The starting design is a 63-residue minibinder of three helices and one strand, modelled against an inositol monophosphatase family protein from Blautia. Structures and binding effects alike are computed, not measured.

Target sequence: LGLNSRKSYWILDPIDGTTNLIRDYHLSAVSLGLYENGKITFGVVYNPFTEELFYGAKGEGAYLNGTPIHVSDQPEFKDAVVSFGSSPYEKNRAKELFPIFYNIFMNCADFRRTGSAALDLCYVACGRQHAYLEQNLKPWDYSGATVILREAGGTITDWENKEPPYLENSDILACVPQFREILRRLIKKQV

Starting design: MDYREKLIKFLKDNSIIIEANKPDKKKILKFIISFLKDKKGLSEEEIFEKYFEFVEKILELIS

Backbone model:
């Protein structure tokens, strides 16, 4: 890349959920993140079709249309709603990925795909769902929602339990804190 | 190429990472808060115009 991790960057995706926009699903968003000092410190995700504006800043909380938001406190993974994504451009990974999805589906209440990484992350932040996972997201897919999710009390890592790089592609695992360990185990478990 | 397809292509082609020299988060937050309006009954065209307006302003503020 040519990016310097010691500098600050705006990361903008004018359209997350392109197929959804084309198909008129109303599940598309603008995503903006500010990378500073190895972290995302400010983030905005806006769905103009639902008029839902998610935003957050480090130390200042997370909001949906001005109202504070928090992740769900659901204690039981068997009752969790888990969302996922899979790249339509990397279908060769399906043999690795779908056994993982099977493991998760057999252990949670509902397993769904919305088609927008930014909105899936924000839906965890506001408590509508409990987890989201996807491989090989671009920086602009996940950066804007990262701080929103963390300020709402959620967790986000790559699939190796490390801080995402934010300036490079990353596998992303995001969830309410109480489900992090079970999801890490299910991702590693083979069918 | 119809108007919807042109707009979607423009939006997709503008994913960007740009250096932020002294980023003004307060100015962006003020714009975002001012953009929070409870509008009902917007036509599809009006929603797309609002979408484009939001993206254009964000691009201006981060540039």
């Amino acid at each position: 890349l040519g990016l310097n991790s010691r500098k600050s960057y705006w990361i903008l995706d004018p359209i997350d959920g392109t197929t959804n926009l084309i198909r008129d699903y109303h599940l598309s968003a603008v995503s903006l993140g500010l990378y500073e000092n190895g972290k995302i410190t400010f983030g905005v995700v806006y769905n103009p079709f639902t008029e839902e504006l998610f935003y957050g800043a480090k130390g200042e909380g997370a909001y949906l249309n001005g109202t504070p938001i928090h992740v769900s406190d659901q204690p039981e993974f068997k009752d969790a709603v888990v969302s996922f994504g899979s790249s339509p451009y990397e279908k060769n990974r399906a043999k690795e990925l779908f056994p993982i999805f099977y493991n998760i589906f057999m252990n949670c209440a509902d397993f769904r795909r919305t088609g927008s990484a930014a909105l899936d992350l924000c839906y965890v932040a506001c408590g509508r769902q409990h987890a989201y996972l996807e491989q090989n997201l671009k920086p602009w897919d996940y950066s804007g929602a990262t701080v929103i999710l963390r300020e709402a009390g959620g967790t986000i890592t790559d699939w190796e339990n490390k801080e995402p790089p934010y300036l490079e592609n990353s596998d992303i695992l995001a969830c309410v804190p109480q489900f992090r360990e079970i999801l890490r185990r299910l991702i590693k478990k083979q069918v | 190429m119809d108007y919807r397809e042109k707009l979607i292509k423009f939006l997709k082609d503008n994913s960007i990472i740009i250096e932020a020299n002294k980023p003004d988060k307060k100015k962006i937050l003020k714009f975002i808060i001012s953009f929070l309006k409870d509008k009902k009954g917007l036509s599809e065209e009006e929603i797309f115009e609002k979408y484009f307006e939001f993206v254009e302003k964000i691009l201006e503020l981060i540039s």

The binder's strand pairs with a target strand, with backbone hydrogen bonds from binder Ile16, Ile18 and Ala20 to target Leu12, Trp10 and Ser8. Helices 2 and 3 cover a largely hydrophobic sheet surface, while helix 1 lies by target Pro14, Ile15 and Leu21. Every substitution is in the binder, and each candidate is compared with the parent sequence, the best design so far.

## Candidate 1

Is the I17R, Y51L variant affinity-enhancing, affinity-reducing or neutral?

Prediction: Affinity-reducing. Ile17 nestles among target Leu3, Tyr9, Ile11, Pro139 and Trp140. Arginine keeps only Ile11, though it adds a hydrogen bond to the backbone of target Leu167. Leu51 picks up target Ile15 but forfeits the tyrosine's hydrogen bond to the target's Pro14 backbone and its packing on Val30 and Phe49. Either loss could be responsible.

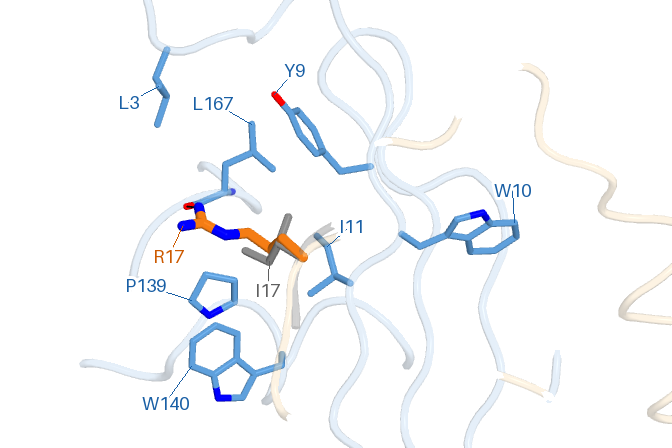
I17R (old side chain gray, new orange) with target residues in blue, including Tyr9, Ile11, Trp140 and Leu167. Throughout, dashed lines are the polar contacts of just the one model drawn; the text goes by what most predictions agree on, which may be fewer bonds.

## Candidate 2

Is there any binding benefit from K12R with I18V?

Prediction: No benefit, no harm. Arg12, like the lysine, only grazes the target. Val18 preserves both the backbone hydrogen bond and the packing with target Trp10, as suits another branched, strand-favoring residue.

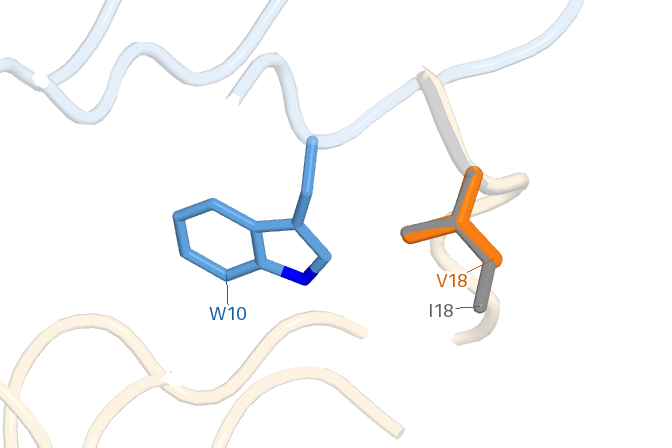
I18V beside target Trp10.

## Candidate 3

Good or bad for binding: I18V with Y51A?

Prediction: Bad. Ala51 reaches only target Pro48, giving up the hydrogen bond and the ring's broad coverage. Val18 stops packing on target Trp10, and binder Arg4 and Lys50 each lose a polar contact. Since I18V was tolerated in candidate 2, removing the tyrosine is the likelier cause.

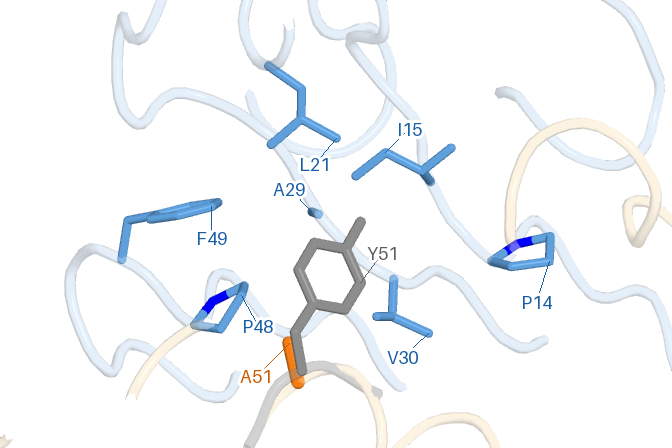
Y51A with target Pro14, Val30, Pro48 and Phe49.

## Candidate 4

Do F54Y and I58V leave the binder's affinity intact?

Prediction: Yes, affinity is intact. Tyr54 rests on target Val30 and Tyr46 just as phenylalanine does, and Val58 still meets target Leu32. These sites seem to accept an added hydroxyl and a slightly shorter chain.

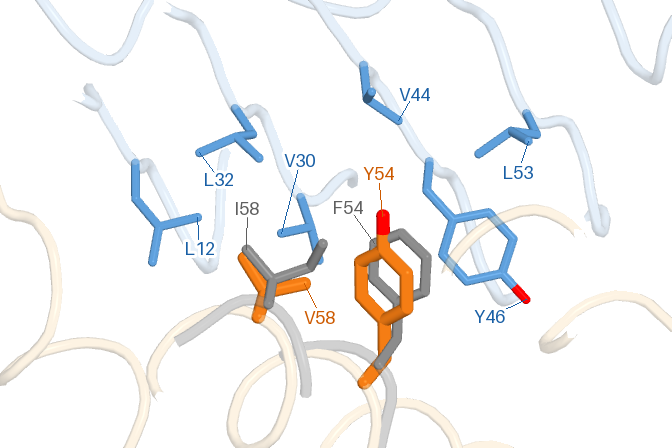
F54Y and I58V with target Val30, Leu32 and Tyr46.

## Candidate 5

Is the L29D, L36A variant expected to strengthen or weaken binding?

Prediction: It should weaken it. Leu29 lies against target Tyr55, and Leu36 against target Leu53 and Asn65. Both replacements hardly reach these partners. Binder Ile32 gains contacts, but apparently too little to make up for two leucines on this hydrophobic face.

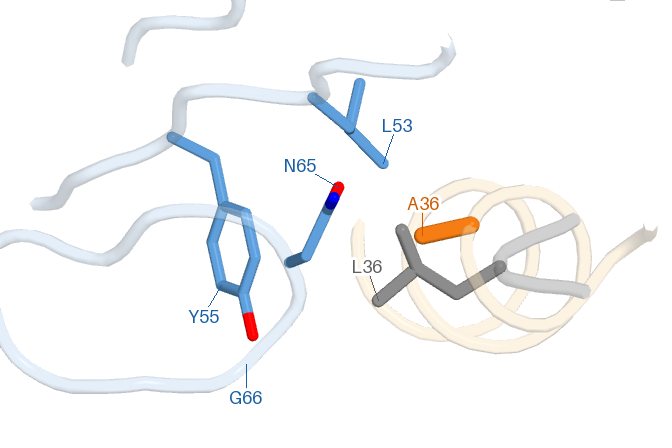
L36A with target Leu53, Tyr55 and Asn65.

## Candidate 6

Does the S15A, K25S variant show enhanced affinity over the parent sequence?

Prediction: Yes, enhanced. Ala15 stays on target Trp140 but lacks the serine's hydrogen bond to target Asp13. Ser25 retains target Phe42 while shedding the lysine's contact with Leu34 and salt bridge to Glu36. Packing along helix 2 shifts, with gains and losses. These contacts do not explain the improvement, and neither substitution can be credited alone. Both enter the parent sequence.

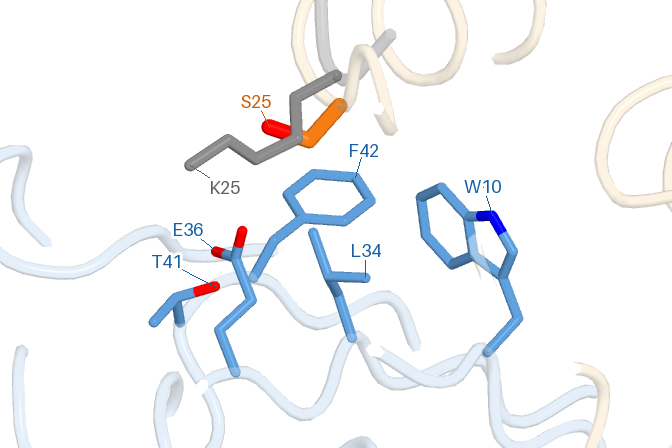
K25S with target Leu34, Glu36 and Phe42.

## Candidate 7

How does I16K with L29K classify: affinity-enhancing, affinity-reducing or neutral?

Prediction: Affinity-reducing. Lys16 keeps the backbone hydrogen bond to target Leu12 but no longer packs against it. Lys29 exchanges contact with target Phe42 and Tyr55 for a salt bridge to target Glu60. The charge pair is probably poor compensation for the nonpolar contact lost at both sites.

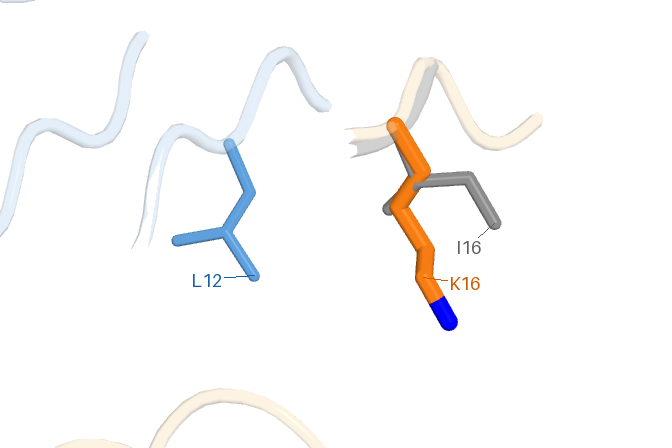
I16K beside target Leu12.

## Candidate 8

Does R4F with V55K bring any binding benefit?

Prediction: None. The pair is a severe liability. Arg4 forms a salt bridge with target Asp24 and a hydrogen bond to the target's Leu21 backbone, whereas Phe4 finds no lasting partner. Lys55 still touches target Pro14, but brings a charge into a nonpolar spot, and binder Tyr51 loses target Phe49. Either substitution could account for the drop.

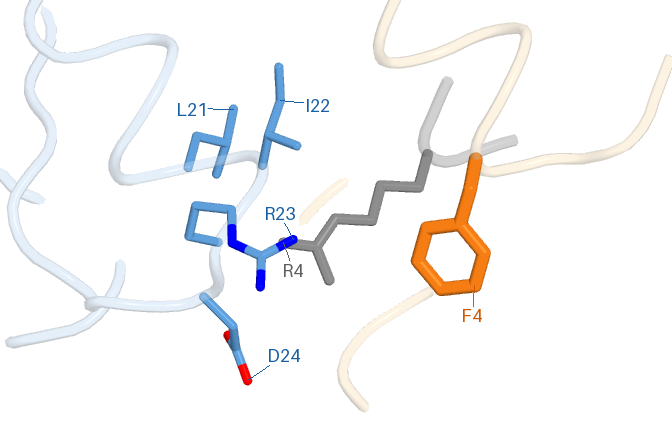
R4F near target Leu21 and Asp24.

## Candidate 9

Are A15G and F48Y good or bad for binding?

Prediction: Neither. Without the alanine's methyl group, Gly15 only brushes target Trp140. Tyr48 keeps the phenylalanine's contacts with target Leu21 and Phe49, so either ring appears to serve.

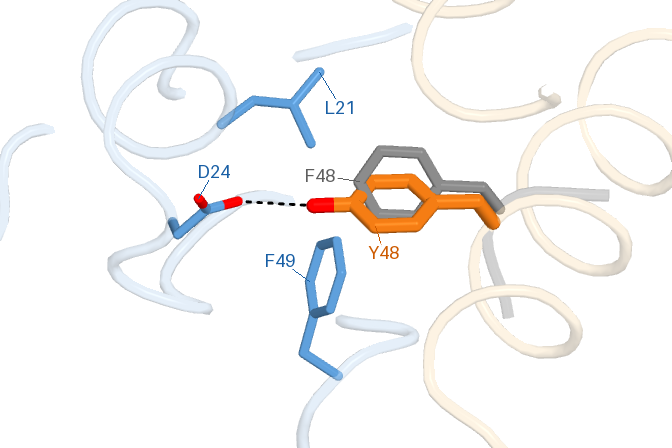
F48Y with target Leu21, Asp24 and Phe49.

## Candidate 10

Does affinity stay intact with K12T and S25L?

Prediction: No, affinity drops. Thr12 loses the lysine's faint touch on target Ile15 and Thr18. Leu25 adds target Trp10 and Leu34 to the serine's contact with Phe42, so lost packing at these sites hardly explains the result. Position 25 may prefer a small residue, or threonine may suit helix 1 poorly.

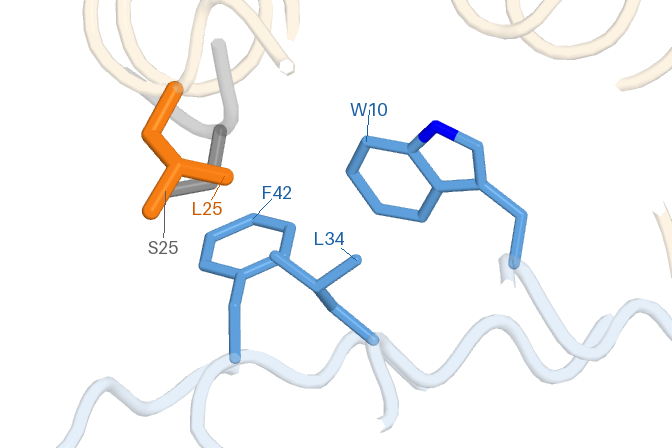
S25L with target Trp10, Leu34 and Phe42.

## Candidate 11

Should L11M with I33M strengthen or weaken binding?

Prediction: Neither; binding stays about the same. Met11 takes over the leucine's contacts with target Pro14 and Ile15. Met33 settles on target Leu53 and Tyr55, which isoleucine scarcely reaches, but the pair yields no net gain.

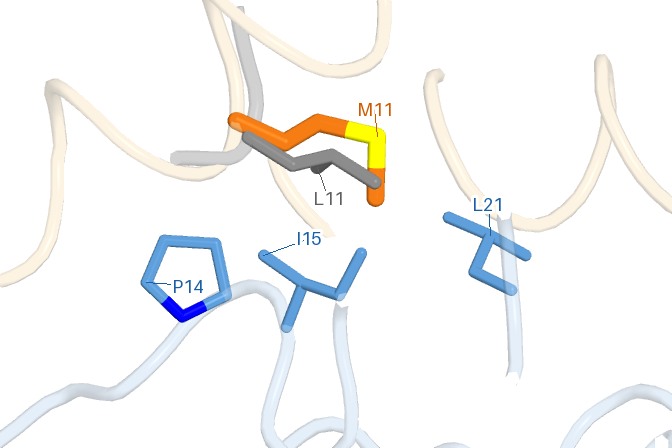
L11M with target Pro14, Ile15 and Leu21.

## Candidate 12

Is affinity enhanced over the parent sequence by R4N with V55K?

Prediction: No, it is greatly diminished. Asn4 holds neither of the arginine's polar contacts, and helix 1 rearranges its packing. Lys55 again sits on target Pro14, and binder Tyr51 again loses target Phe49. V55K is common to this candidate and candidate 8, but so is the removal of Arg4, leaving the two explanations entangled.

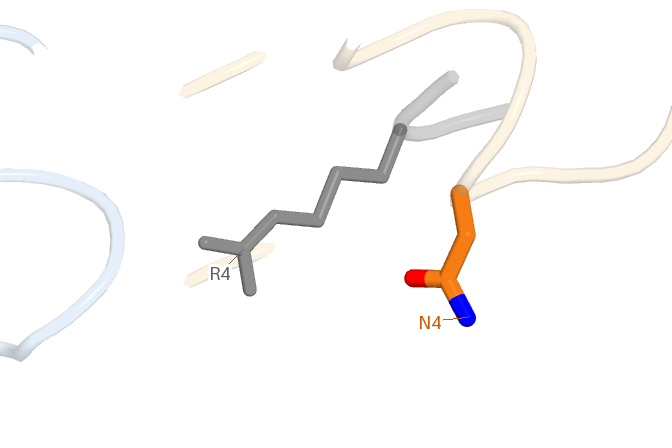
R4N, with the old binder laid onto the new pose and no target residue close enough to draw.

## Candidate 13

Is E19Y with I33M affinity-enhancing, affinity-reducing or neutral?

Prediction: Neutral. Tyr19 lies on target Lys7 and Tyr9 as the glutamate does, but cannot form the salt bridge to Lys7. Met33 again reaches target Tyr55. The salt bridge looks dispensable, at least in this combination.

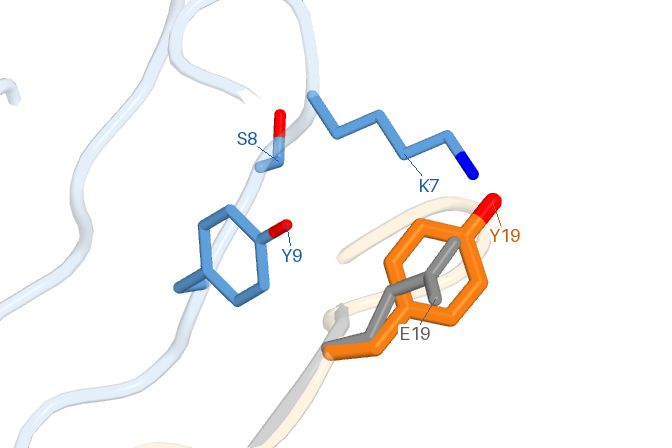
E19Y with target Lys7, Ser8 and Tyr9.

## Candidate 14

Is there a binding benefit from N14G with I16Y?

Prediction: Yes, there is a benefit. Tyr16 keeps the isoleucine's backbone hydrogen bond and packing with target Leu12 and extends onto target Pro14. Gly14, like the asparagine, makes only glancing contact, though it may ease the turn into the strand. Binder Phe10, Leu11 and Phe52 gain packing nearby. Which substitution matters more is unresolved, and both join the parent sequence.

Binder Arg4 loses both polar contacts here, which points toward V55K as the main problem in candidates 8 and 12.

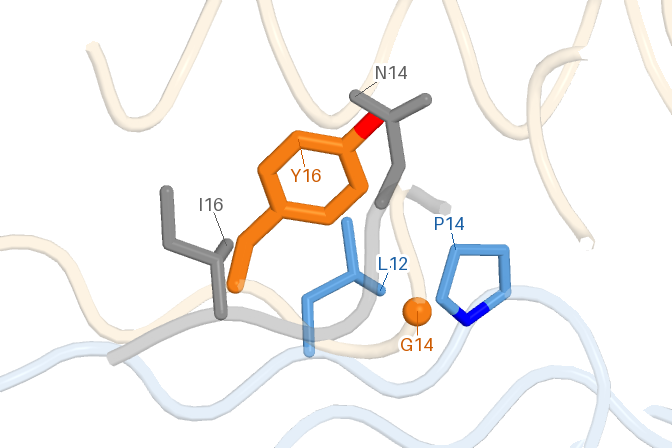
I16Y and N14G with target Leu12 and Pro14.

## Candidate 15

Good or bad for binding: P23F with I58V?

Prediction: Bad. Phe23 keeps the proline's contacts with target Trp10 and Leu34 and adds Glu36, while Val58 retains target Leu12 and Leu32. The contacts offer no clear cause. I58V was tolerated in candidate 4, so the loop may depend on proline's rigidity.

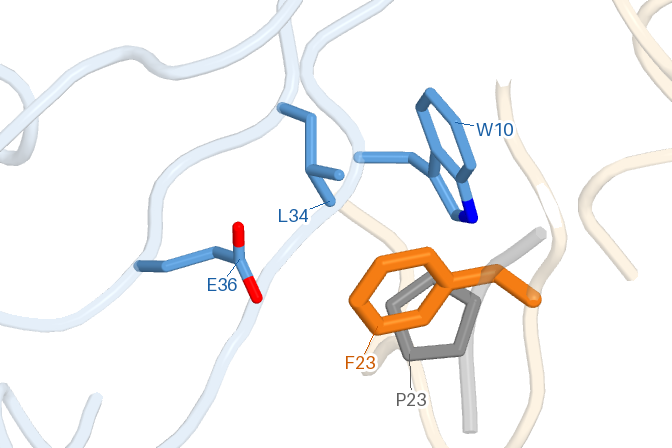
P23F with target Trp10, Leu34 and Glu36.

## Candidate 16

Do L7I and E19D leave affinity intact?

Prediction: Yes, it is essentially unchanged. Ile7 meets target Leu21 more fully than leucine does. The shorter Asp19 keeps the salt bridge to target Lys7 but gives up packing on Lys7 and Tyr9. Gains and losses here and elsewhere seem to balance.

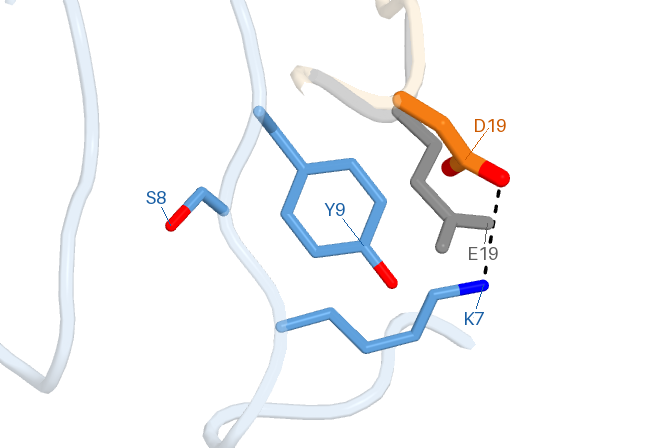
E19D with target Lys7, Ser8 and Tyr9.

## Candidate 17

Is F10I with L29M expected to strengthen or weaken binding?

Prediction: It should weaken it. Ile10 keeps target Pro14 and adds Ile15, and Met29 matches the leucine's contacts with target Phe42 and Tyr55. Elsewhere, binder Leu11, Leu36 and Phe52 lose packing while Ile28 and Ile32 gain it. The cause is unclear, although every candidate that replaces Leu29 fares worse, always alongside another substitution.

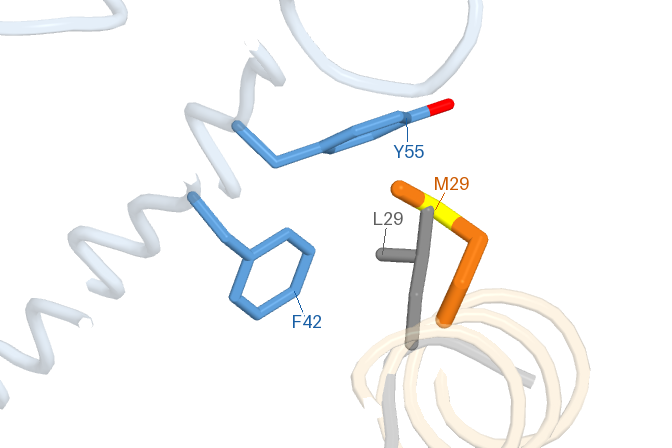
L29M with target Phe42 and Tyr55.

## What the target wants

The best design is candidate 14, which carries N14G, S15A, I16Y and K25S. It is predicted to bind far better than the starting design, with a confidently modelled interface.

Final design: MDYREKLIKFLKDGAYIIEANKPDSKKILKFIISFLKDKKGLSEEEIFEKYFEFVEKILELIS

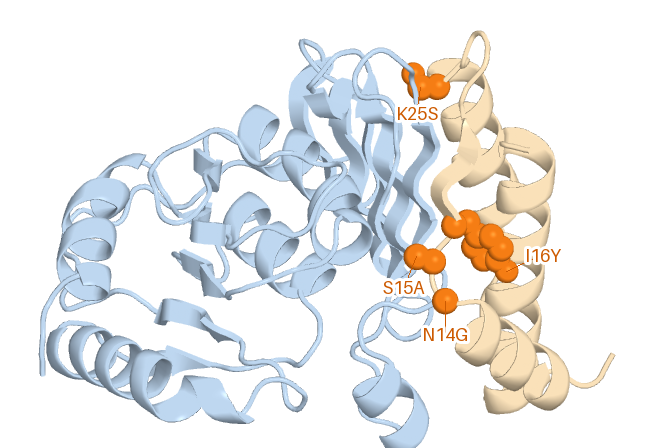
The final complex, with the target pale blue, the binder pale orange and side chains that differ from the start as orange spheres.

The predictions favor a strand paired with target Ser8, Trp10 and Leu12, flanked by hydrophobic packing. On the binder, they favor tyrosine at 16 with glycine at 14, a nonpolar residue such as isoleucine at 17, proline at 23, and small residues at 15 and 25. Leucines at 29 and 36 cover the target's sheet, Tyr51 supplies both a ring and a hydrogen bond to the target's Pro14 backbone, and Val55 provides a compact nonpolar contact. Because substitutions come in pairs, these individual preferences are inferences.

Binder positions 11, 18, 48, 54 and 58 appear to accept similar side chains, and 19 and 33 are also permissive. The predictions argue against shrinking Tyr51, trading hydrophobic packing for peripheral salt bridges, and putting charge at 16, 17, 29 or especially 55.